# Designing a nanobody against DNA polymerase III subunit chi

This site on DNA polymerase III subunit chi, from a Gammaproteobacteria bacterium, mixes oily phenylalanines and prolines with polar and charged groups, many of them on loops. A binder has to cover the oily surface without stranding polar groups away from water or a partner.

Target sequence: MSKVDFYILKSSGNSYRNRFACRLTEKAFRLNYSILIKTPNQKVSNEIDTLLWTFRHESFLPHEIVDDNTSKTESPITVSHSKKNPIAADLLINLSEAMPKEHKKFSRIAEIVISDDEAIKKSRQRYIEYRETGHTIKHHKI

Starting nanobody sequence: QVQLQESGGGLVQAGGSLRLSCAASGSTFDRYWIGWYRQAPGKQREFVAISSASRTFYAGSVKGRFTISRDNAKNTVYLQMNSLEPEDTAVYYCNVWGGRDTYWGQGTQVTVSA

Modelled complex:
């Protein structure tokens, strides 16, 4: 039931990763999903925030950045670099290198991994934890 | 193909109310997100409210004042706008998020005077 998709990118660039996350978000949103995009820090959150509005000519995906003070989401798409327990969503897109807190709560998780030796190494650690906690895992080379 | 037509805009004094309508034709919209956006002169278009069949979200600036609703019999979506403020002055657009394409209406002007 709970599924994890690993998207292994050919690019080592964060720009490509961020744009891929936006395309995946739009696809899931059009399929009536709510989405949480987990980022490593405020800089990446700000980059994703801008891209969700502009990555396609006038995309206008409805979203908000949430922080530690946000108790309830007001958008179907949220962007967060918070270290606290996550806001609920149908799909978690993980752009951080950390294991997502409460990952068992999500029916779908997308792990986006750039072509960087350290990123790949850390993604293998998350893969092991997902497997050991009973997630169904698929890999996609992009 | 979905065609959208907004109506119900106009001039209103601060504190007043307006009800915007968005009539859809050409296809059903009941399985899609339908949103309201607005754009003030010289500003970027911004999210106002969005609805699916089962979920509704509002931008923080309008929550508690605006209500989105649907009338499936008329194939129409509404935006009830209460406690209007001059900062709500904008062209209001509805849209439908289809499977591949997003469809937009032409917009309706809302002007809130002090």
């Amino acid at each position: 039931m709970s599924k994890v998709d690993f998207y292994i990118l050919k690019s080592s660039g964060n720009s490509y990763r961020n744009r891929f996350a936006c395309r995946l978000t739009e696809k899931a949103f059009r399929l009536n999903y709510s989405i949480l995009i987990k980022t490593p820090n405020q800089k990446v959150s700000n980059e994703i925030d801008t891209l969700l509005w502009t990555f396609r000519h006038e995309s206008f995906l409805p979203h908000e950045i949430v922080d530690d003070n946000t108790s309830k989401t007001e958008s179907p798409i949220t962007v967060s670099h918070s270290k606290k327990n996550p806001i609920a969503a149908d799909l978690l897109i993980n752009l951080s290198e950390a294991m997502p807190k409460e990952h068992k709560k999500f029916s779908r998780i997308a792990e986006i991994v750039i072509s960087d030796d350290e990123a790949i190494k850390k993604s293998r650690q998350r893969y092991i934890e997902y497997r050991e906690t009973g997630h169904t895992i698929k890999h996609h080379k992009i | 193909q979905v065609q959208l037509q907004e109506s119900g805009g106009g001039l209103v004094q601060a504190g007043g109310s307006l009800r915007l309508s968005c009539a859809a034709s050409g296809s059903t919209f009941d399985r899609y997100w339908i949103g309201w956006y607005r754009q003030a002169p010289g500003k970027q278009r911004e999210f106002v409210a969005i609805s699916s069949a089962s979920r509704t979200f509002y931008a923080g600036s309008v929550k508690g004042r605006f209500t989105i609703s649907r009338d499936n019999a008329k194939n129409t979506v509404y935006l009830q706008m209460n406690s209007l403020e001059p900062e709500d002055t904008a062209v209001y657009y509805c849209n439908v998020w289809g499977g591949r394409d997003t469809y937009w209406g032409q917009g309706t002007q809302v002007t809130v005077s002090a």

All structures and binding outcomes here are computed, and none has been tested by experiment. Residues are numbered sequentially along each chain, not by an antibody scheme, and every mutation is in the binder.

At the start, binder W33 and W97 both lie against target F29, and binder F57 rests on the target's E74 to P76 loop. The binder's framework residues Y37, R45 and W104 gather around target F60.

1. Does W97I/G98M strengthen binding to the target? No, predicted binding gets far weaker. In the binder's CDR3, W97 touches target F29, R30, F60, L61 and P62, while the G98 backbone hydrogen-bonds to target R30. The variant cannot be placed reliably, so its contacts are unknown. Losing the broad ring is a plausible cause, although either mutation could be responsible.

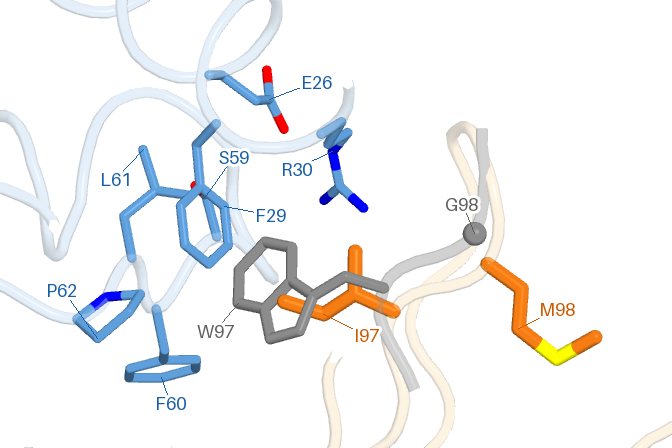
W97I/G98M near target F29, R30 and F60, with old side chains gray, new ones orange and target residues blue. The close-ups each come from a single predicted structure, whose polar contacts are dashed; a bond that most other predictions lack is treated as absent in the text.

2. The F57M variant is a better binder than the starting design: agree or disagree? Disagree; it is predicted to bind far worse. Binder F57, in CDR2, lies across target E74, S75 and P76, and with methionine no dependable binding arrangement emerges. This loop probably needs a flat ring, which suits proline better than a flexible chain does.

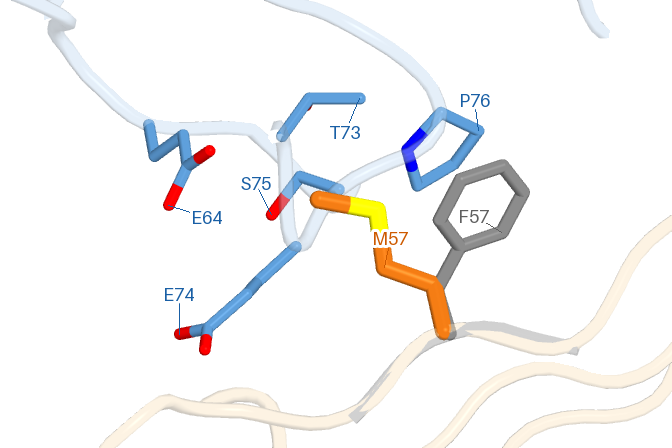
F57M laid onto the earlier design's pose, beside target E74, S75 and P76.

3. Should we worry that R31G/S54R might wreck binding? No, it is predicted to enhance it. Neither original residue has a lasting contact with the target. In the variant, binder G31 grazes target N32, and binder R54 hydrogen-bonds to that residue's backbone. The new bond may help, but the two effects cannot be separated. Both mutations are carried forward.

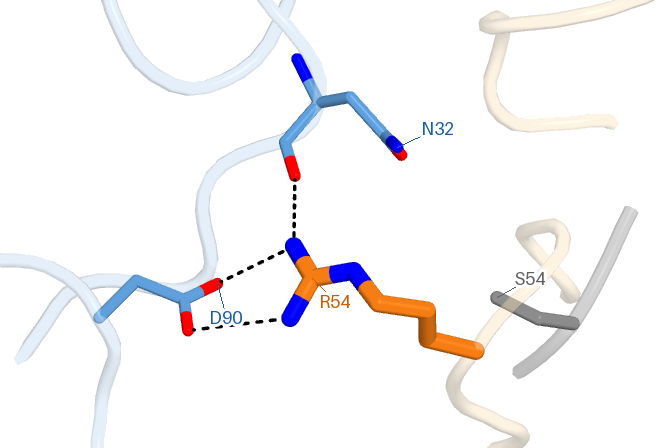
S54R beside target N32 and D90.

4. Does G99P/T102V improve on the best design so far? No, modelled binding is much weaker. Binder position 99 only brushes target R30, as glycine or as proline. Binder T102 hydrogen-bonds to that arginine, whereas valine merely skims target R30 and R56. Binder W33 also loses contact with target P76. The missing threonine hydroxyl is a reasonable suspect, though it is not tested alone.

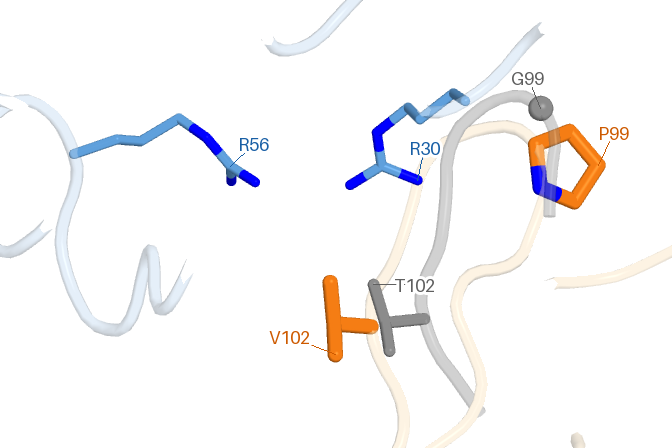
G99P/T102V near target R30 and R56.

5. Would you agree that I50Y/A59H makes a better binder? Disagree; its predicted binding is far worse. Binder I50 sits against target F29 and P76, and binder A59 lightly touches target E74. The variant has no trustworthy placement on the target. Both replacements are larger, so crowding is possible, but there are no contacts to confirm it.

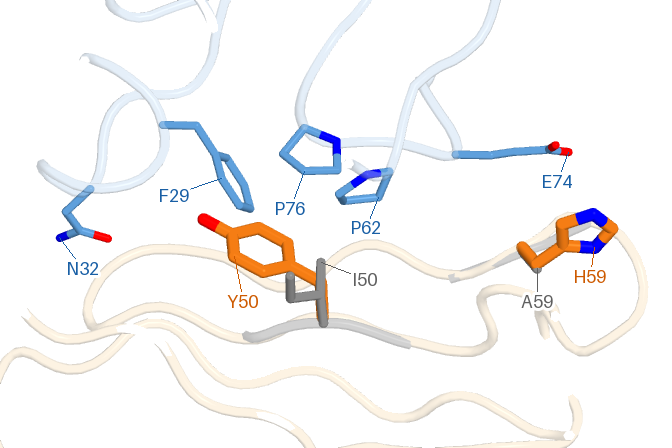
I50Y/A59H laid onto the earlier design's pose, near target F29, E74 and P76.

6. Is there reason to fear that G98M/T102V harms binding? Yes, binding is predicted to worsen greatly. The binder's G98 backbone and T102 both hydrogen-bond to target R30, and their replacements make only glancing contact with it. T102V now appears in two poor variants, which suggests that the hydroxyl matters. G98M also appears in two, however, so the blame stays unresolved.

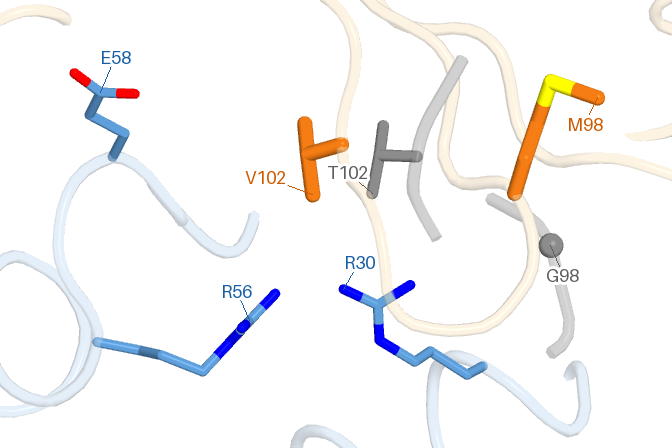
G98M/T102V near target R30, R56 and E58.

7. Does W33H/W97M tighten binding? No, computed binding gets weaker. Binder H33 keeps the hydrogen bond to the backbone of target F29 but does not reach target P76. Binder M97 still meets target F29 and R30 but gives up F60 and L61, and the nanobody shifts position. The two smaller side chains probably cover too little of the oily surface.

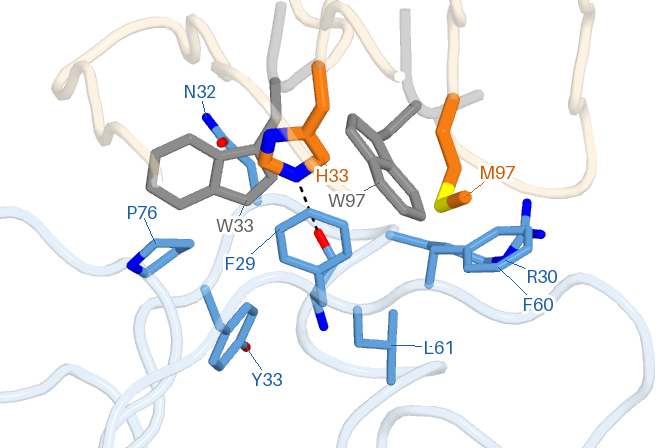
W33H/W97M among target F29, N32, F60, L61 and P76.

8. R55A/W97Y/G99P beats the best design so far: agree or disagree? Agree, it is predicted to bind better. Binder A55 gives up arginine's hydrogen bond to target S34 and salt bridge with target D90. Binder Y97 keeps a ring against target F29 and hydrogen-bonds to the backbone of target F60, while binder P99 still only grazes target R30. Binder W33 gains contacts with target Y33 and S34, perhaps using room that the arginine leaves. No single mutation can be credited, and all three are kept.

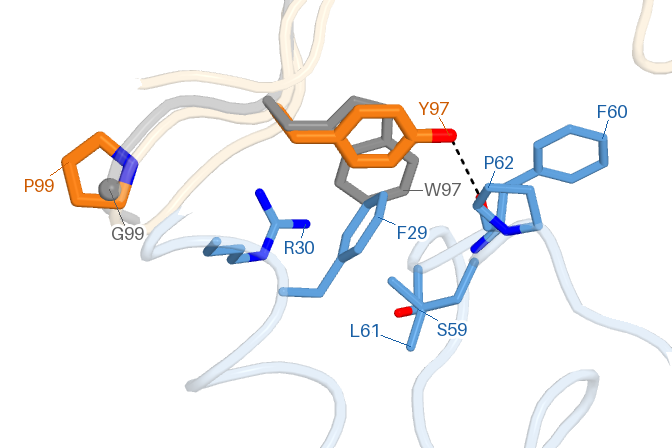
W97Y and G99P near target F29, R30 and F60.

9. Could S52N spoil binding? No, it is expected to improve it. Binder S52 scarcely reaches target N32. The longer asparagine rests against that residue and hydrogen-bonds to both its side chain and its backbone, although binder W33 loses its bond to target F29. An amide can both donate and accept hydrogen bonds, which probably makes it a good partner here. S52N is kept.

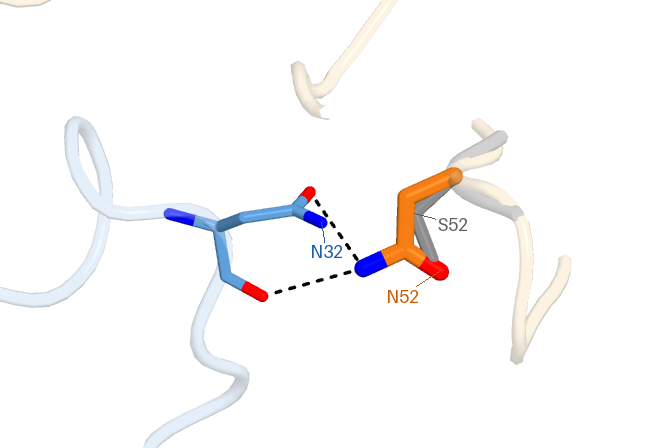
S52N beside target N32.

10. Does N52V strengthen binding? No, predicted binding falls sharply. Valine still sits against target N32, but its side chain cannot make either of asparagine's hydrogen bonds. Binder W33 also loses its contacts with target Y33 and S34. Filling the space therefore seems insufficient at a position that faces polar groups.

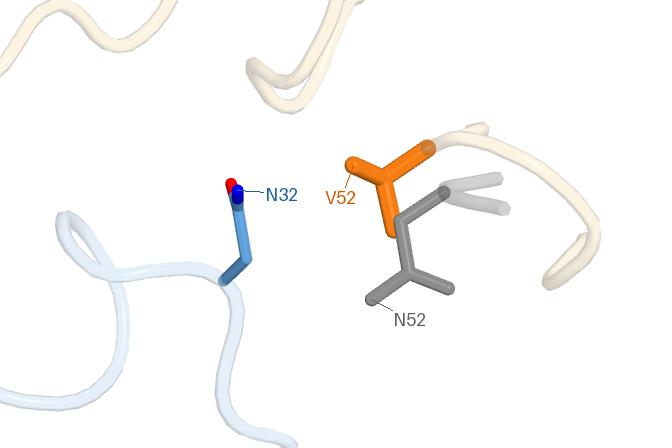
N52V beside target N32.

11. Is it fair to call G98D/D101I a better binder? No, it is about equal in the prediction. Both binder positions hydrogen-bond to target R30 through their backbones, before and after the change. That may explain why such different side chains are tolerated. Binder P99 gains a contact with target L31, but the best design so far stays unchanged.

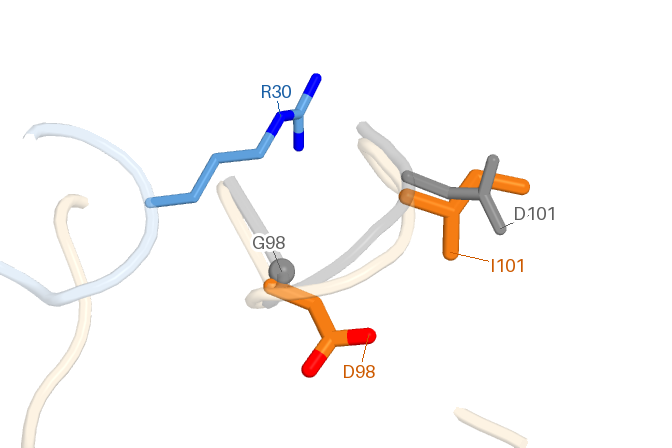
G98D/D101I beside target R30.

12. Should we worry about F57Y/G98D? No, it seems to leave predicted binding alone. Binder Y57 covers target E74, S75 and P76 as phenylalanine does, consistent with this loop favoring a ring. The binder's backbone bonds from positions 98 and 101 to target R30 are lost, perhaps offset by new packing against target F29, R30 and L31. Neither mutation is kept.

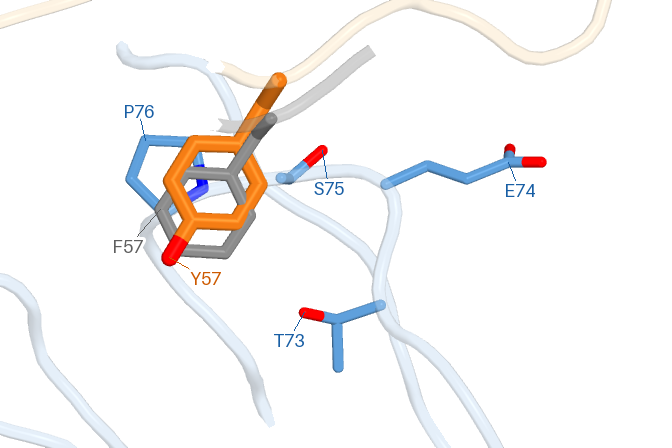
F57Y against target T73, E74, S75 and P76.

13. Does Y32H/D101E make binding stronger? No, modelled binding stays about the same. Binder position 32 touches the target only lightly with either ring, and binder E101 keeps the backbone bond to target R30. Binder N52 loses its packing and its bond to the side chain of target N32, but the remaining bond to that residue's backbone may suffice. The variant is set aside.

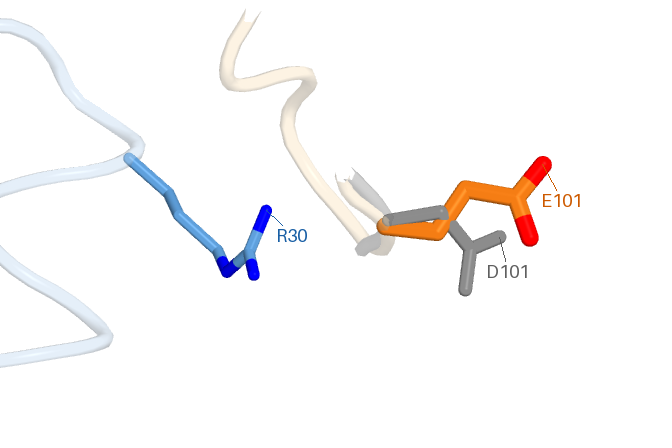
D101E beside target R30.

14. D101G improves on the best design so far: agree or disagree? Disagree; computed binding is about equal. Glycine has no side chain, yet it makes the same backbone hydrogen bond to target R30 as aspartate. This single mutation suggests that the charge at binder position 101 contributes little. It is not carried forward.

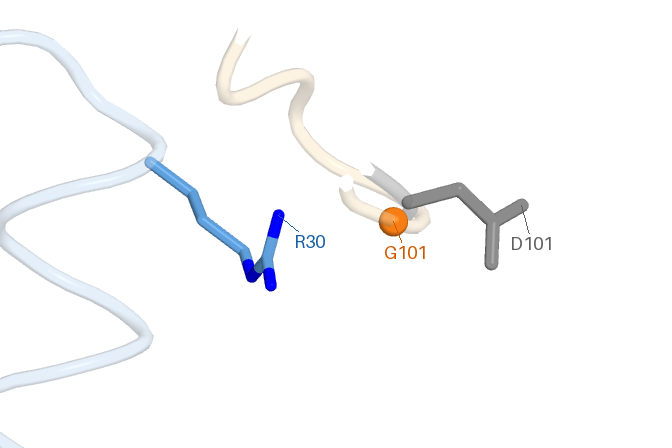
D101G beside target R30.

15. Might R54E/D101G damage binding? Yes, binding is predicted to worsen. In the best design so far, binder R54 bonds to the backbone of target N32 and forms a salt bridge with target D90. Glutamate does neither, and the binder's backbone bonds to target R30 also lapse. Since D101G alone is neutral, R54E is the likelier cause, perhaps because target D90 repels its negative charge.

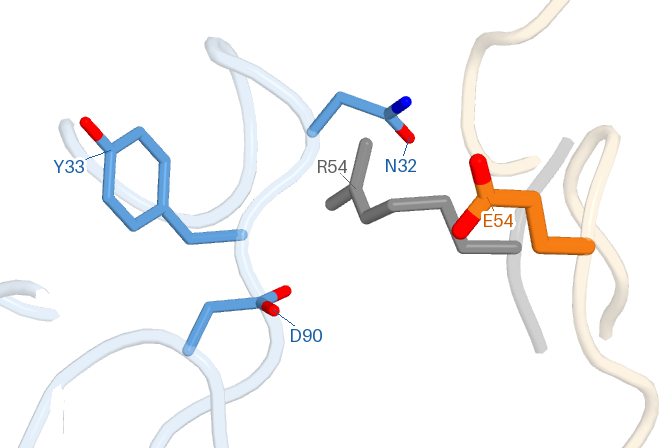
R54E near target N32, Y33 and D90.

16. Does Y58S/Y97F strengthen binding? Yes, predicted binding is stronger. Binder position 58 only brushes target E74 either way. Binder F97 gives up tyrosine's hydrogen bond to the backbone of target F60 but lies against target L61 as well as F29 and F60. Binder I50 also gains contact with target F29. A wholly nonpolar ring may suit this oily patch better, though Y58S could contribute. Both mutations are kept.

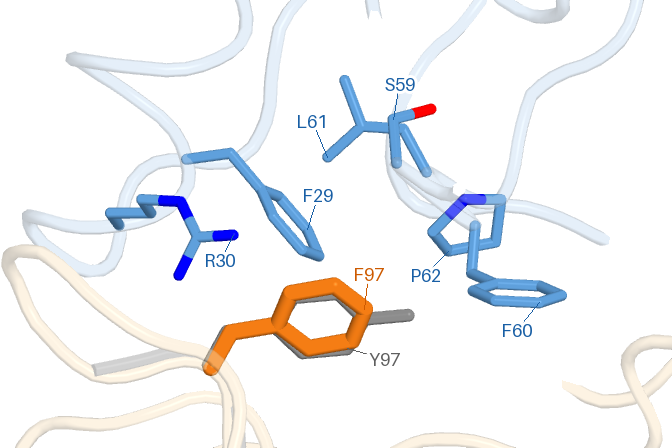
Y97F among target F29, F60 and L61.

17. Would you agree that R54S/F97W binds better? Disagree; it is predicted to be about equal. Binder S54 loses arginine's links to target N32 and D90, while binder W97 adds target R30 to the contacts that phenylalanine makes. A loss and a gain may cancel, or both may be small. Neither mutation is kept.

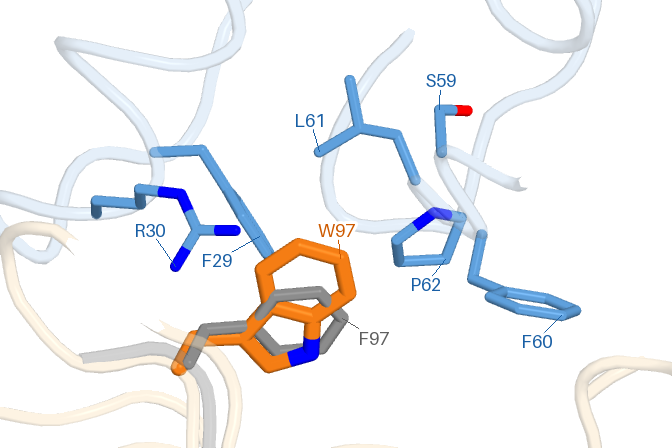
F97W among target F29, R30, F60 and L61.

The best design overall is variant 16, which carries R31G/S52N/S54R/R55A/Y58S/W97F/G99P relative to the start. It is predicted to bind far better than the starting nanobody, and its interface is modelled with confidence.

Final sequence: QVQLQESGGGLVQAGGSLRLSCAASGSTFDGYWIGWYRQAPGKQREFVAISNARATFSAGSVKGRFTISRDNAKNTVYLQMNSLEPEDTAVYYCNVFGPRDTYWGQGTQVTVSA

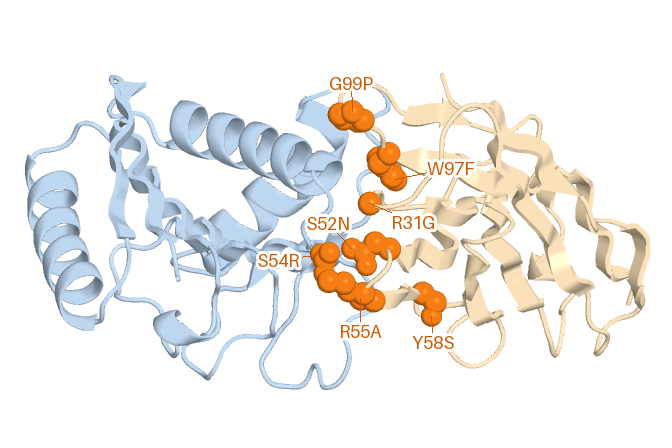
The whole final complex, with the target pale blue, the binder pale orange and side chains that differ from the start as orange spheres.

For this target, the predictions favor aromatic rings over the oily surfaces. Binder position 97 faces target F29, F60 and L61 and accepts phenylalanine, tyrosine or tryptophan. Binder position 57 takes phenylalanine or tyrosine against the loop around target P76. Binder W33 and I50 bridge target F29 and P76, while the framework contacts with target F60 and P62 remain untested by mutation.

Around these rings, the predictions favor polar partners: asparagine at binder position 52 for target N32, and probably threonine at 102 for target R30. Arginine at binder position 54 complements target D90, although serine is tolerated alongside F97W. Binder position 101 acts through its backbone and accepts varied side chains.

The clearest things to avoid in the binder are methionine at 57 and valine at 52, each predicted to be very costly alone. Combined mutations also argue, less firmly, against a nonaromatic residue at 97, a smaller ring at 33, more bulk at 50 and 59, a negative charge at 54, methionine at 98 and valine at 102.